# Substitutions at the interface between a nanobody and ribosomal protein uL23

A methionine on a short helix lies at the centre of the site examined here, within reach of every complementarity-determining region (CDR) of the starting nanobody. It belongs to uL23, a protein of the bacterial large ribosomal subunit. All structures and binding effects described below are computed rather than measured, and may be mistaken.

Target sequence: MDSSYVIKKPLLTEKSTVEMETGRYSFEVDRRASKTDIKEAVEALYGVKVEGVQTQVRKERERRTRFGYVKPSPTKKAIVRLREGDVIELF

Starting nanobody: QLQLVESGGGLVQAGGSMRLSCAASGSGRIILPGWHRQAPGKQRELVAALFLGFELYDDSVKGRFTISRDNTKNTVYLQMNSLKVEDTAVYYCARLVYDGGEGEHYWGQGTQVTVSS

In silico complex, binder last:
Amino acid sequence: MDSSYVIKKPLLTEKSTVEMETGRYSFEVDRRASKTDIKEAVEALYGVKVEGVQTQVRKERERRTRFGYVKPSPTKKAIVRLREGDVIELF
Amino acid sequence: QLQLVESGGGLVQAGGSMRLSCAASGSGRIILPGWHRQAPGKQRELVAALFLGFELYDDSVKGRFTISRDNTKNTVYLQMNSLKVEDTAVYYCARLVYDGGEGEHYWGQGTQVTVSS
Repeated sequence: MDSSYVIKKPLLTEKSTVEMETGRYSFEVDRRASKTDIKEAVEALYGVKVEGVQTQVRKERERRTRFGYVKPSPTKKAIVRLREGDVIELF
Repeated sequence: QLQLVESGGGLVQAGGSMRLSCAASGSGRIILPGWHRQAPGKQRELVAALFLGFELYDDSVKGRFTISRDNTKNTVYLQMNSLKVEDTAVYYCARLVYDGGEGEHYWGQGTQVTVSS
């Protein structure tokens, strides 16, 4: 899968900023992306070595429309662990 | 050693604006500049951060708050517009710094922001 379609955006919360201290970075990713797709995309996009990937499919709340209730498509979160010493630069 | 000095807090009426500043002194590069806040009786939460070319905001402040930086002064700002009573909290600036291995967060002393109705 093309790297430009795999990684959608970084995800940051109070908790995930602490996880970055140990080289763990959270991203919203394409629902169809495999762990291998995510690893390759992060390595290609940011020039780092990925040692592990964890994924989680997140469900979104249903919304009312004029046609009834619609359940939005699930999103997928990935937590990527980098090789010790590798850092994704922020600027 | 990295030191962070916050300024700009205080009392403001609802609907008003306020700008917080966080100057860094010491050695080290600013990594993951961010603003966090802690309201009375609540856990600290991330408000805004600069990451990978994105400006990232908590949903409660989107469209009202803007994070920015001035690299020549090693300073990060939080512009807060359309303030609400719910924004009342102690605001902390933070930096993540890597020193060849693991990262470490450095925190400012905190500055009180109080929004009156």

Residues are numbered sequentially along each chain, not by an antibody scheme. Each mutant is compared with its parent, the best design up to that point.

## A49M

Computed against the parent, A49M is strongly negative for binding. Ala49, in CDR2, only grazes target Leu12, and with methionine there the nanobody cannot be placed reliably on the target. The position probably has little room for a longer side chain.

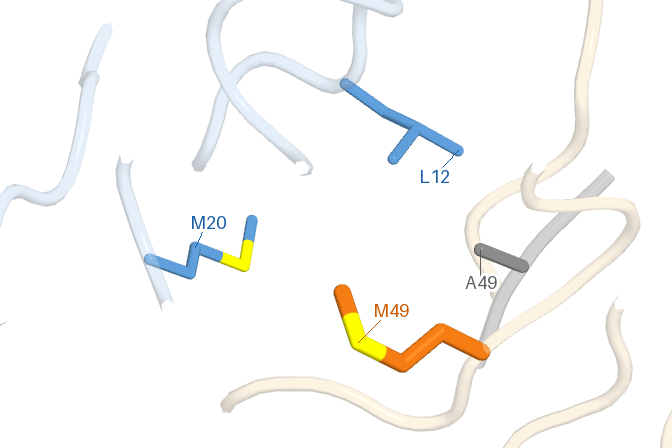
A49M beside target Leu12 and Met20, with the old side chain in gray, the new one in orange and target residues in blue. Each close-up shows one of several predicted models, with close polar atoms joined by dashes; the description keeps to bonds found in a majority of the models.

## F51N

Per the model, binding after F51N moves sharply downward. Phe51 of CDR2 rests against a largely nonpolar patch formed by target Pro10, Leu12, Met20, Tyr25 and Leu90. The mutant has no dependable bound structure, plausibly because a small polar amide cannot cover the surface that the ring buries.

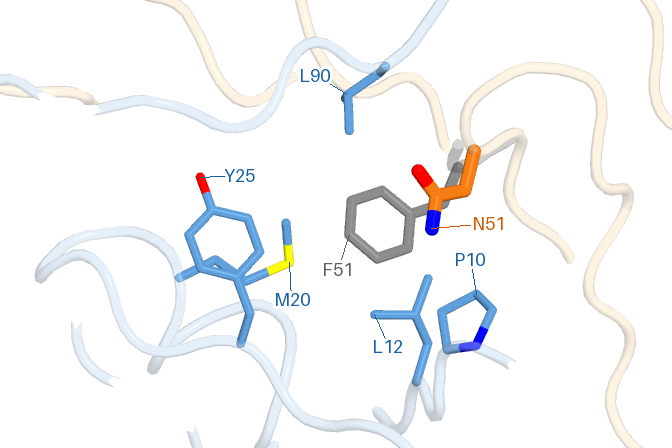
F51N overlaid on the parent's pose, among target Pro10, Leu12, Met20, Tyr25 and Leu90.

## L52D

L52D in the binder is expected to lower affinity greatly. Leu52, also in CDR2, lies against target Phe27, Tyr46 and Ile88, whereas the mutant's placement is uncertain. Aspartate would have to shed water among these hydrophobic side chains with nothing to balance its charge, a likely source of the penalty.

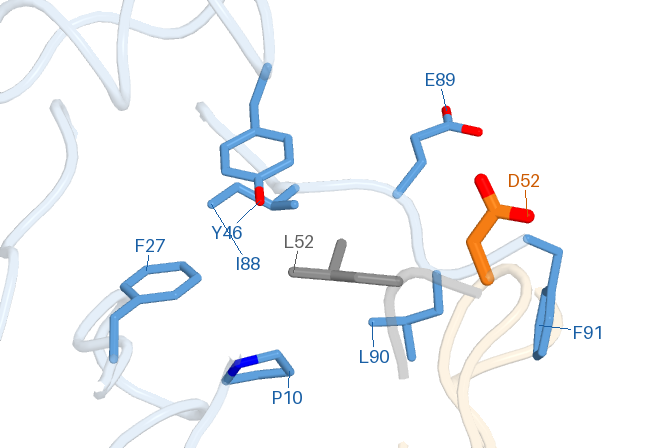
L52D overlaid on the parent's pose, near target Phe27, Tyr46, Ile88 and Leu90.

## L56I

If the binder undergoes L56I, its complex is predicted to form about as readily. Leu56 of CDR2 contacts target Pro10 and Leu12, and isoleucine keeps only the Leu12 contact. The position seems to tolerate a change in branching, but without an advantage the substitution is not retained.

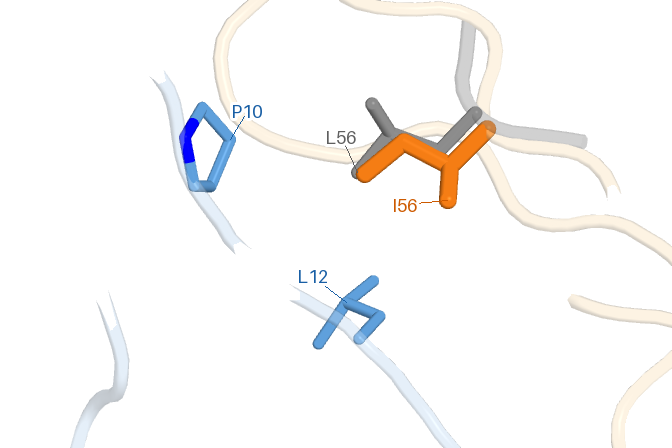
L56I beside target Pro10 and Leu12.

## F54R

The computed effect of F54R on binding is strongly negative. In the parent, Phe54 of CDR2 leans on target Lys9 and Pro10, while the mutant yields no trustworthy arrangement. Arginine removes the aromatic ring and would bring positive charge toward target Lys8 and Lys9, either of which could be responsible.

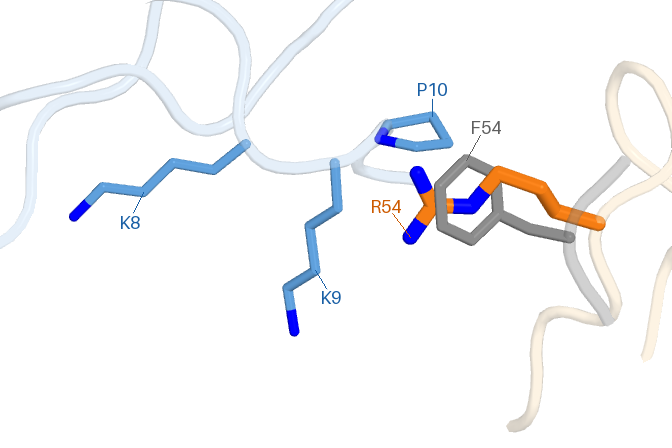
F54R overlaid on the parent's pose, with target Lys8, Lys9 and Pro10.

## G103A

Modelled binding after G103A moves neither up nor down. Gly103, in CDR3, forms a main-chain hydrogen bond with the backbone of target Glu21, whereas alanine merely brushes target Met20 and Glu21.

Nearby, binder Tyr98 gives up its hydrogen bonds to target Tyr25 and the Met20 backbone, instead touching target Gly85 and bonding to its backbone. Binder Ile31 also meets target Val87. These gains and losses may cancel, and the parent stands.

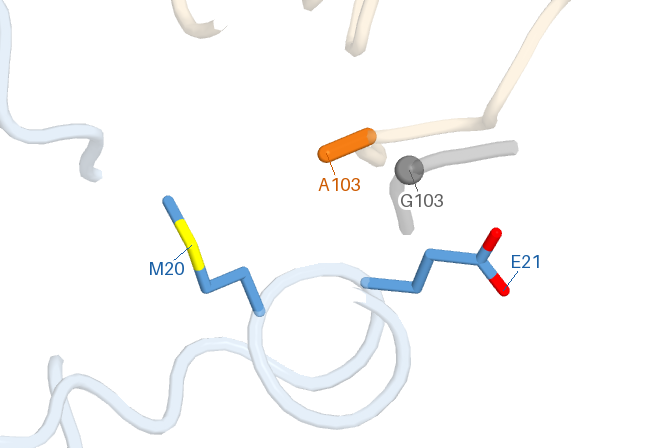
G103A beside target Met20 and Glu21.

## G103Y

G103Y is expected to leave affinity essentially intact. In place of glycine's backbone bond, tyrosine lies against target Glu21, Gly23 and Val87 and hydrogen-bonds to target Tyr25 and the Asp86 backbone.

Binder Tyr98 again exchanges its hydrogen bonds for one to the backbone of target Gly85. Binder Ile31 reaches target Val87 and binder Leu32 reaches target Leu12, while binder Leu96 loses target Glu21. A richer set of contacts thus need not improve predicted binding, and glycine stays.

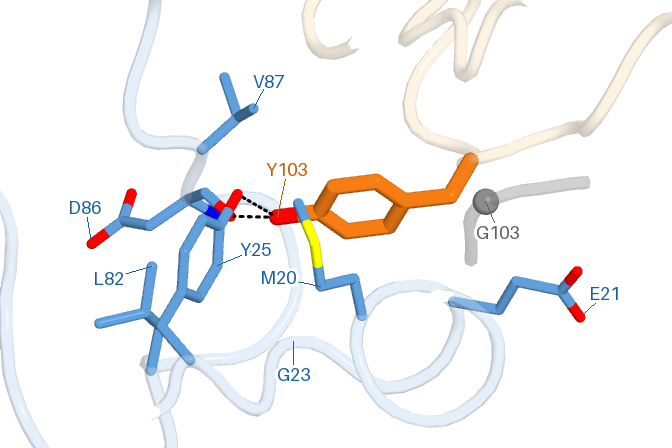
G103Y among target Glu21, Gly23, Tyr25, Asp86 and Val87.

## P33L

With P33L, the complex is predicted to form less readily. Pro33 of CDR1 makes only glancing contact with target Leu90, and the mutant's binding geometry is unresolved. So slight an original contact does not explain the decline.

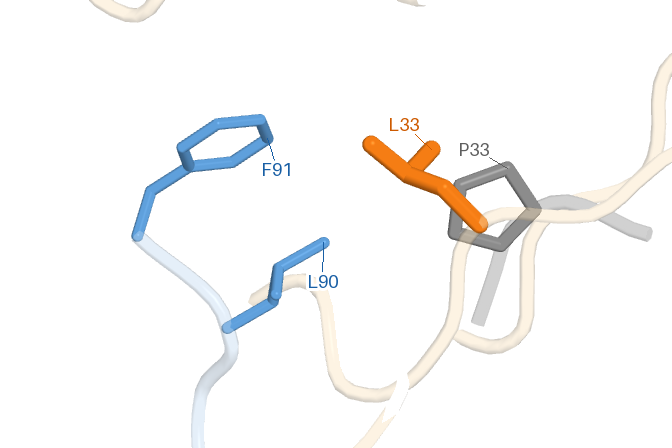
P33L near target Leu90 and Phe91.

## H105Y

Computed against the parent, H105Y is markedly negative for binding. His105 of CDR3 sits on the target helix at Thr17 and Glu21 and hydrogen-bonds to the glutamate. No reliable complex emerges with tyrosine, whose longer side chain may be unable to fit there while preserving that bond.

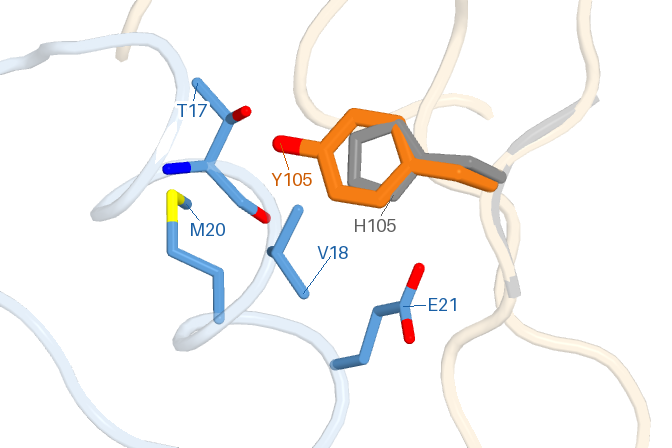
H105Y overlaid on the parent's pose, with target Thr17, Val18, Met20 and Glu21.

## F51I

Per the model, binding falls steeply after F51I. The parent's ring spans the target patch from Pro10 and Leu12 to Met20, Tyr25 and Leu90, but the isoleucine mutant cannot be positioned with confidence. Taken with F51N, this suggests that hydrophobicity alone is insufficient and that the size and flat shape of phenylalanine matter.

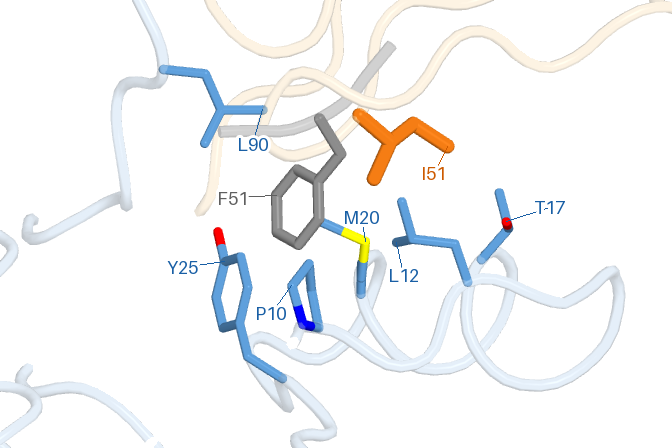
F51I among target Pro10, Leu12, Met20, Tyr25 and Leu90.

## G103H

G103H in the binder is expected to lower affinity. The mutant's structure is too uncertain to show what replaces glycine's bond to target Glu21. Alanine and the bulkier tyrosine both lose that bond at no predicted cost, so neither its loss nor size alone accounts for histidine's result.

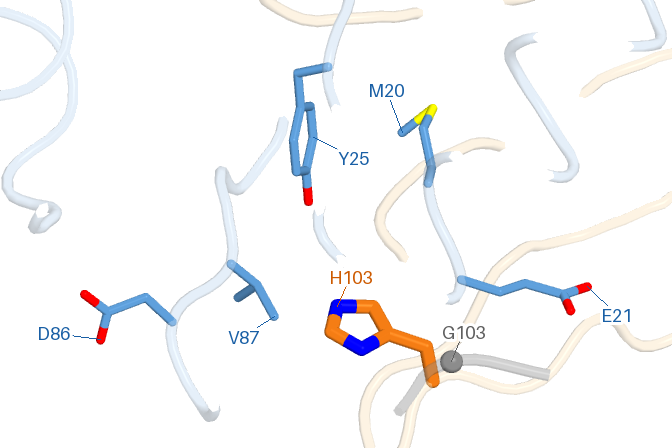
G103H near target Met20, Glu21, Tyr25, Asp86 and Val87.

## E102R

If the binder undergoes E102R, its complex is predicted to form more readily. Glu102 of CDR3 lightly touches target Glu21 and Thr22, and arginine only skims Glu21. With so little direct contact, the likeliest explanation is electrostatic: a negative charge beside the acidic target helix becomes a positive one. This mutant becomes the parent.

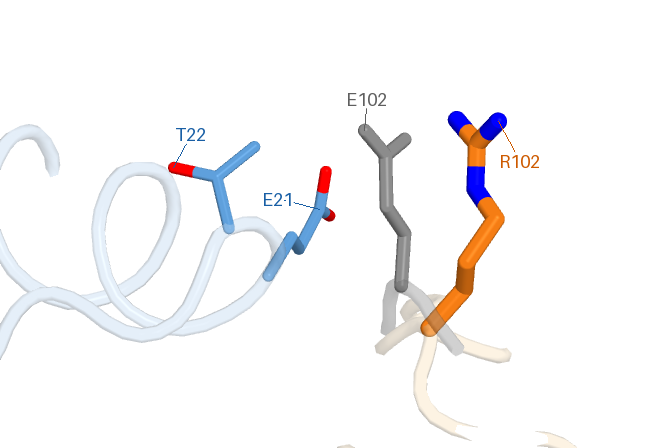
E102R beside target Glu21 and Thr22.

## A49L

Computed against the new parent, A49L is strongly negative for binding. Alanine's marginal contact with target Leu12 gives way to a complex with no well-defined geometry. Leucine and methionine are both hydrophobic and both much larger than alanine, which supports the inference that space is limiting here.

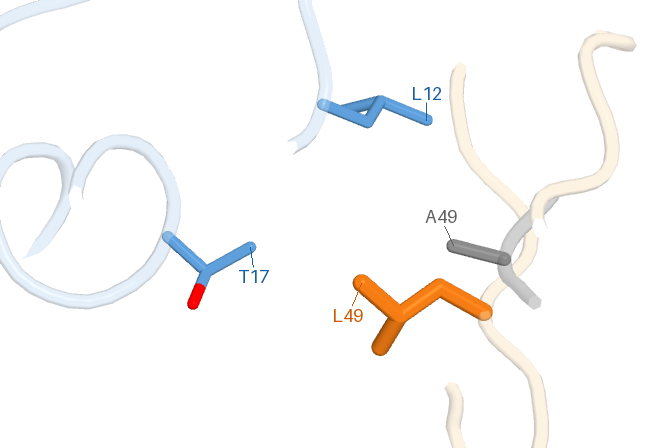
A49L near target Leu12 and Thr17.

## Y98Q

Modelled binding moves downward after Y98Q. Tyr98 of CDR3 rests on target Val87 and hydrogen-bonds to target Tyr25 and the Met20 backbone. Glutamine keeps the Val87 contact but makes neither bond, perhaps because it lacks the reach of the phenol. A new contact between binder Leu52 and target Leu90 evidently does not compensate.

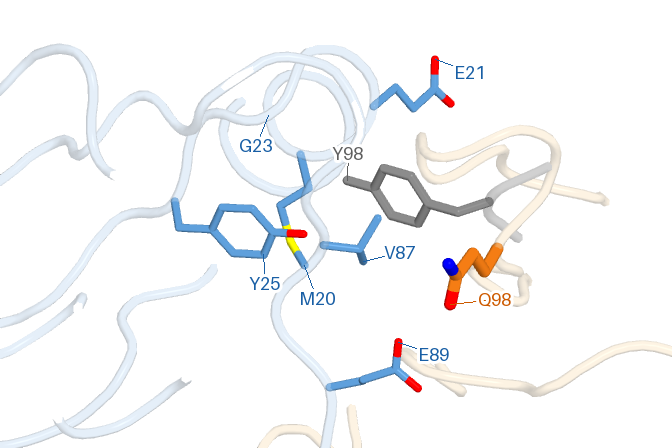
Y98Q with target Met20, Tyr25 and Val87 among the surrounding residues.

## P33W

P33W is expected to raise affinity for the target. Proline grazes target Leu90, and tryptophan itself only brushes Leu90 and Phe91. The larger change lies elsewhere in CDR1, where binder Ile30 now settles against both target residues and forms a backbone-to-backbone hydrogen bond with Leu90. Meanwhile, binder Leu32 loses target Thr17 and binder Phe54 loses target Lys9.

Tryptophan may favor a loop shape that engages the target's C-terminus. Simply removing proline seems insufficient, given the result for leucine. P33W is carried forward with E102R.

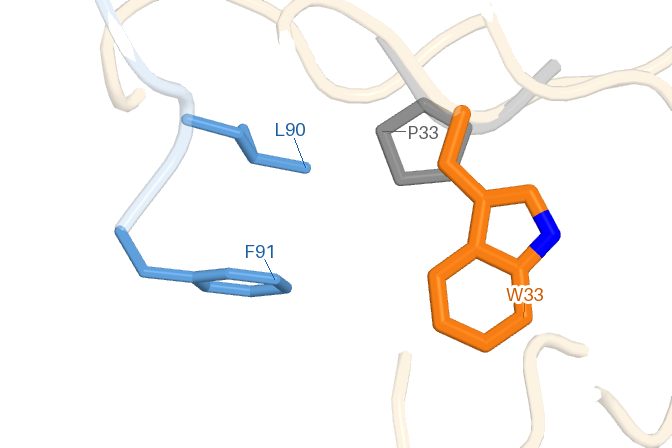
P33W beside target Leu90 and Phe91.

## L52I

After L52I, the complex is predicted to form more readily. In this parent, Leu52 contacts target Pro10, Phe27, Tyr46 and Ile88, whereas isoleucine contacts Tyr46 and Leu90. Binder Phe51 gains target Ile88 and loses target Leu12, and binder Leu32 and Phe54 recover target Thr17 and Lys9, respectively.

Since the substituted residue itself touches less of the target, the benefit may come from how its neighbors settle around a differently branched, still hydrophobic side chain. L52I joins the parent.

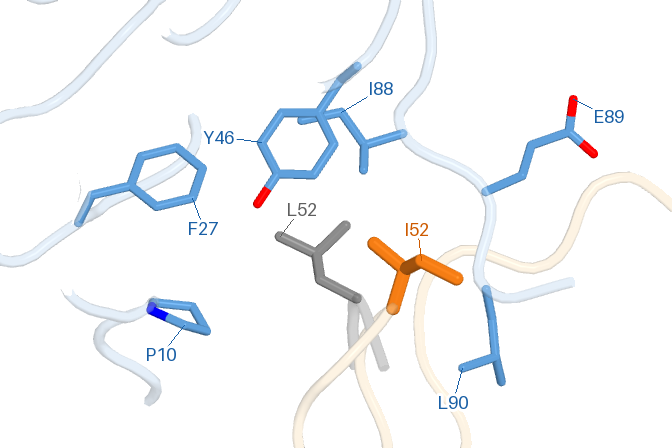
L52I among target Pro10, Phe27, Tyr46, Ile88 and Leu90.

## L50D

The computed effect of L50D is strongly negative for binding. Leu50 of CDR2 lies against target Leu90, and the aspartate mutant has no credible docked arrangement. As at position 52, a carboxylate probably suits the nonpolar surroundings poorly, and leucine is kept.

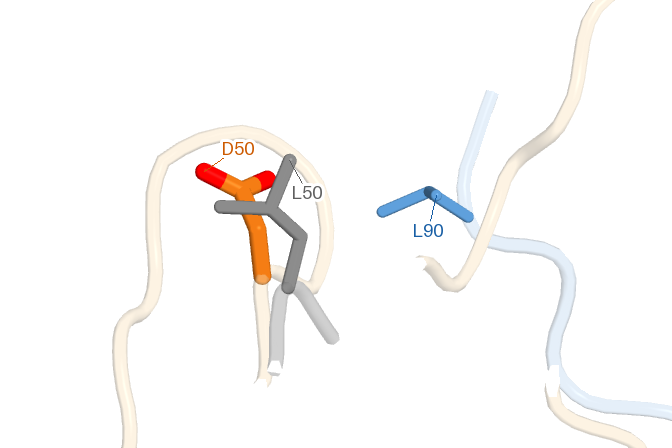
L50D overlaid on the parent's pose, beside target Leu90.

## P33W, L52I and E102R together

The best design of the series carries P33W, L52I and E102R. It is predicted to bind far better than the starting nanobody, and its interface is modelled with confidence.

Final nanobody: QLQLVESGGGLVQAGGSMRLSCAASGSGRIILWGWHRQAPGKQRELVAALFIGFELYDDSVKGRFTISRDNTKNTVYLQMNSLKVEDTAVYYCARLVYDGGRGEHYWGQGTQVTVSS

In this complex, binder Arg102 forms a salt bridge with target Glu21, and binder Trp33 rests on target Phe91. Both contacts are closer than in the mutants that introduce these residues. One possible strain is the proximity of framework Lys62 to the like-charged target Lys9.

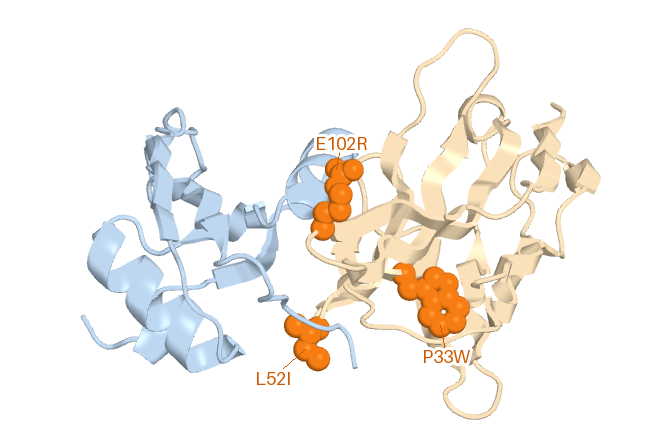
The whole final complex, with the target in pale blue, the binder in pale orange and the side chains from P33W, L52I and E102R as orange spheres.

## What uL23 asks of a binder

The predictions favor a closely fitted hydrophobic CDR2 over the target surface that includes Pro10, Met20, Tyr25, Tyr46, Ile88 and Leu90. On the binder, this means phenylalanine at 51 and 54, leucine at 50, isoleucine in preference to leucine at 52, and a small alanine at 49. Position 56 accepts leucine or isoleucine. In CDR1, tryptophan is favored at 33, apparently helping Ile30 pair with the target's C-terminal backbone.

Along the acidic target helix, the predictions favor complementary charge and hydrogen bonding, with binder Arg102 and His105 facing target Glu21. Nearby, tyrosine is preferred to glutamine at binder position 98, while 103 accepts glycine, alanine or tyrosine. Binder His36 and Arg44 engage target Glu14, and binder Arg29 pairs with target Glu89, although no mutant tests these contacts.

The substitutions to avoid, by these predictions, are chiefly those that put charged or polar side chains at binder positions 50, 51, 52 or 54, add bulk at 49, exchange the ring at 51 for a branched chain, or replace His105 with tyrosine. Leucine at 33 and histidine at 103 carry smaller, but still clear, predicted costs.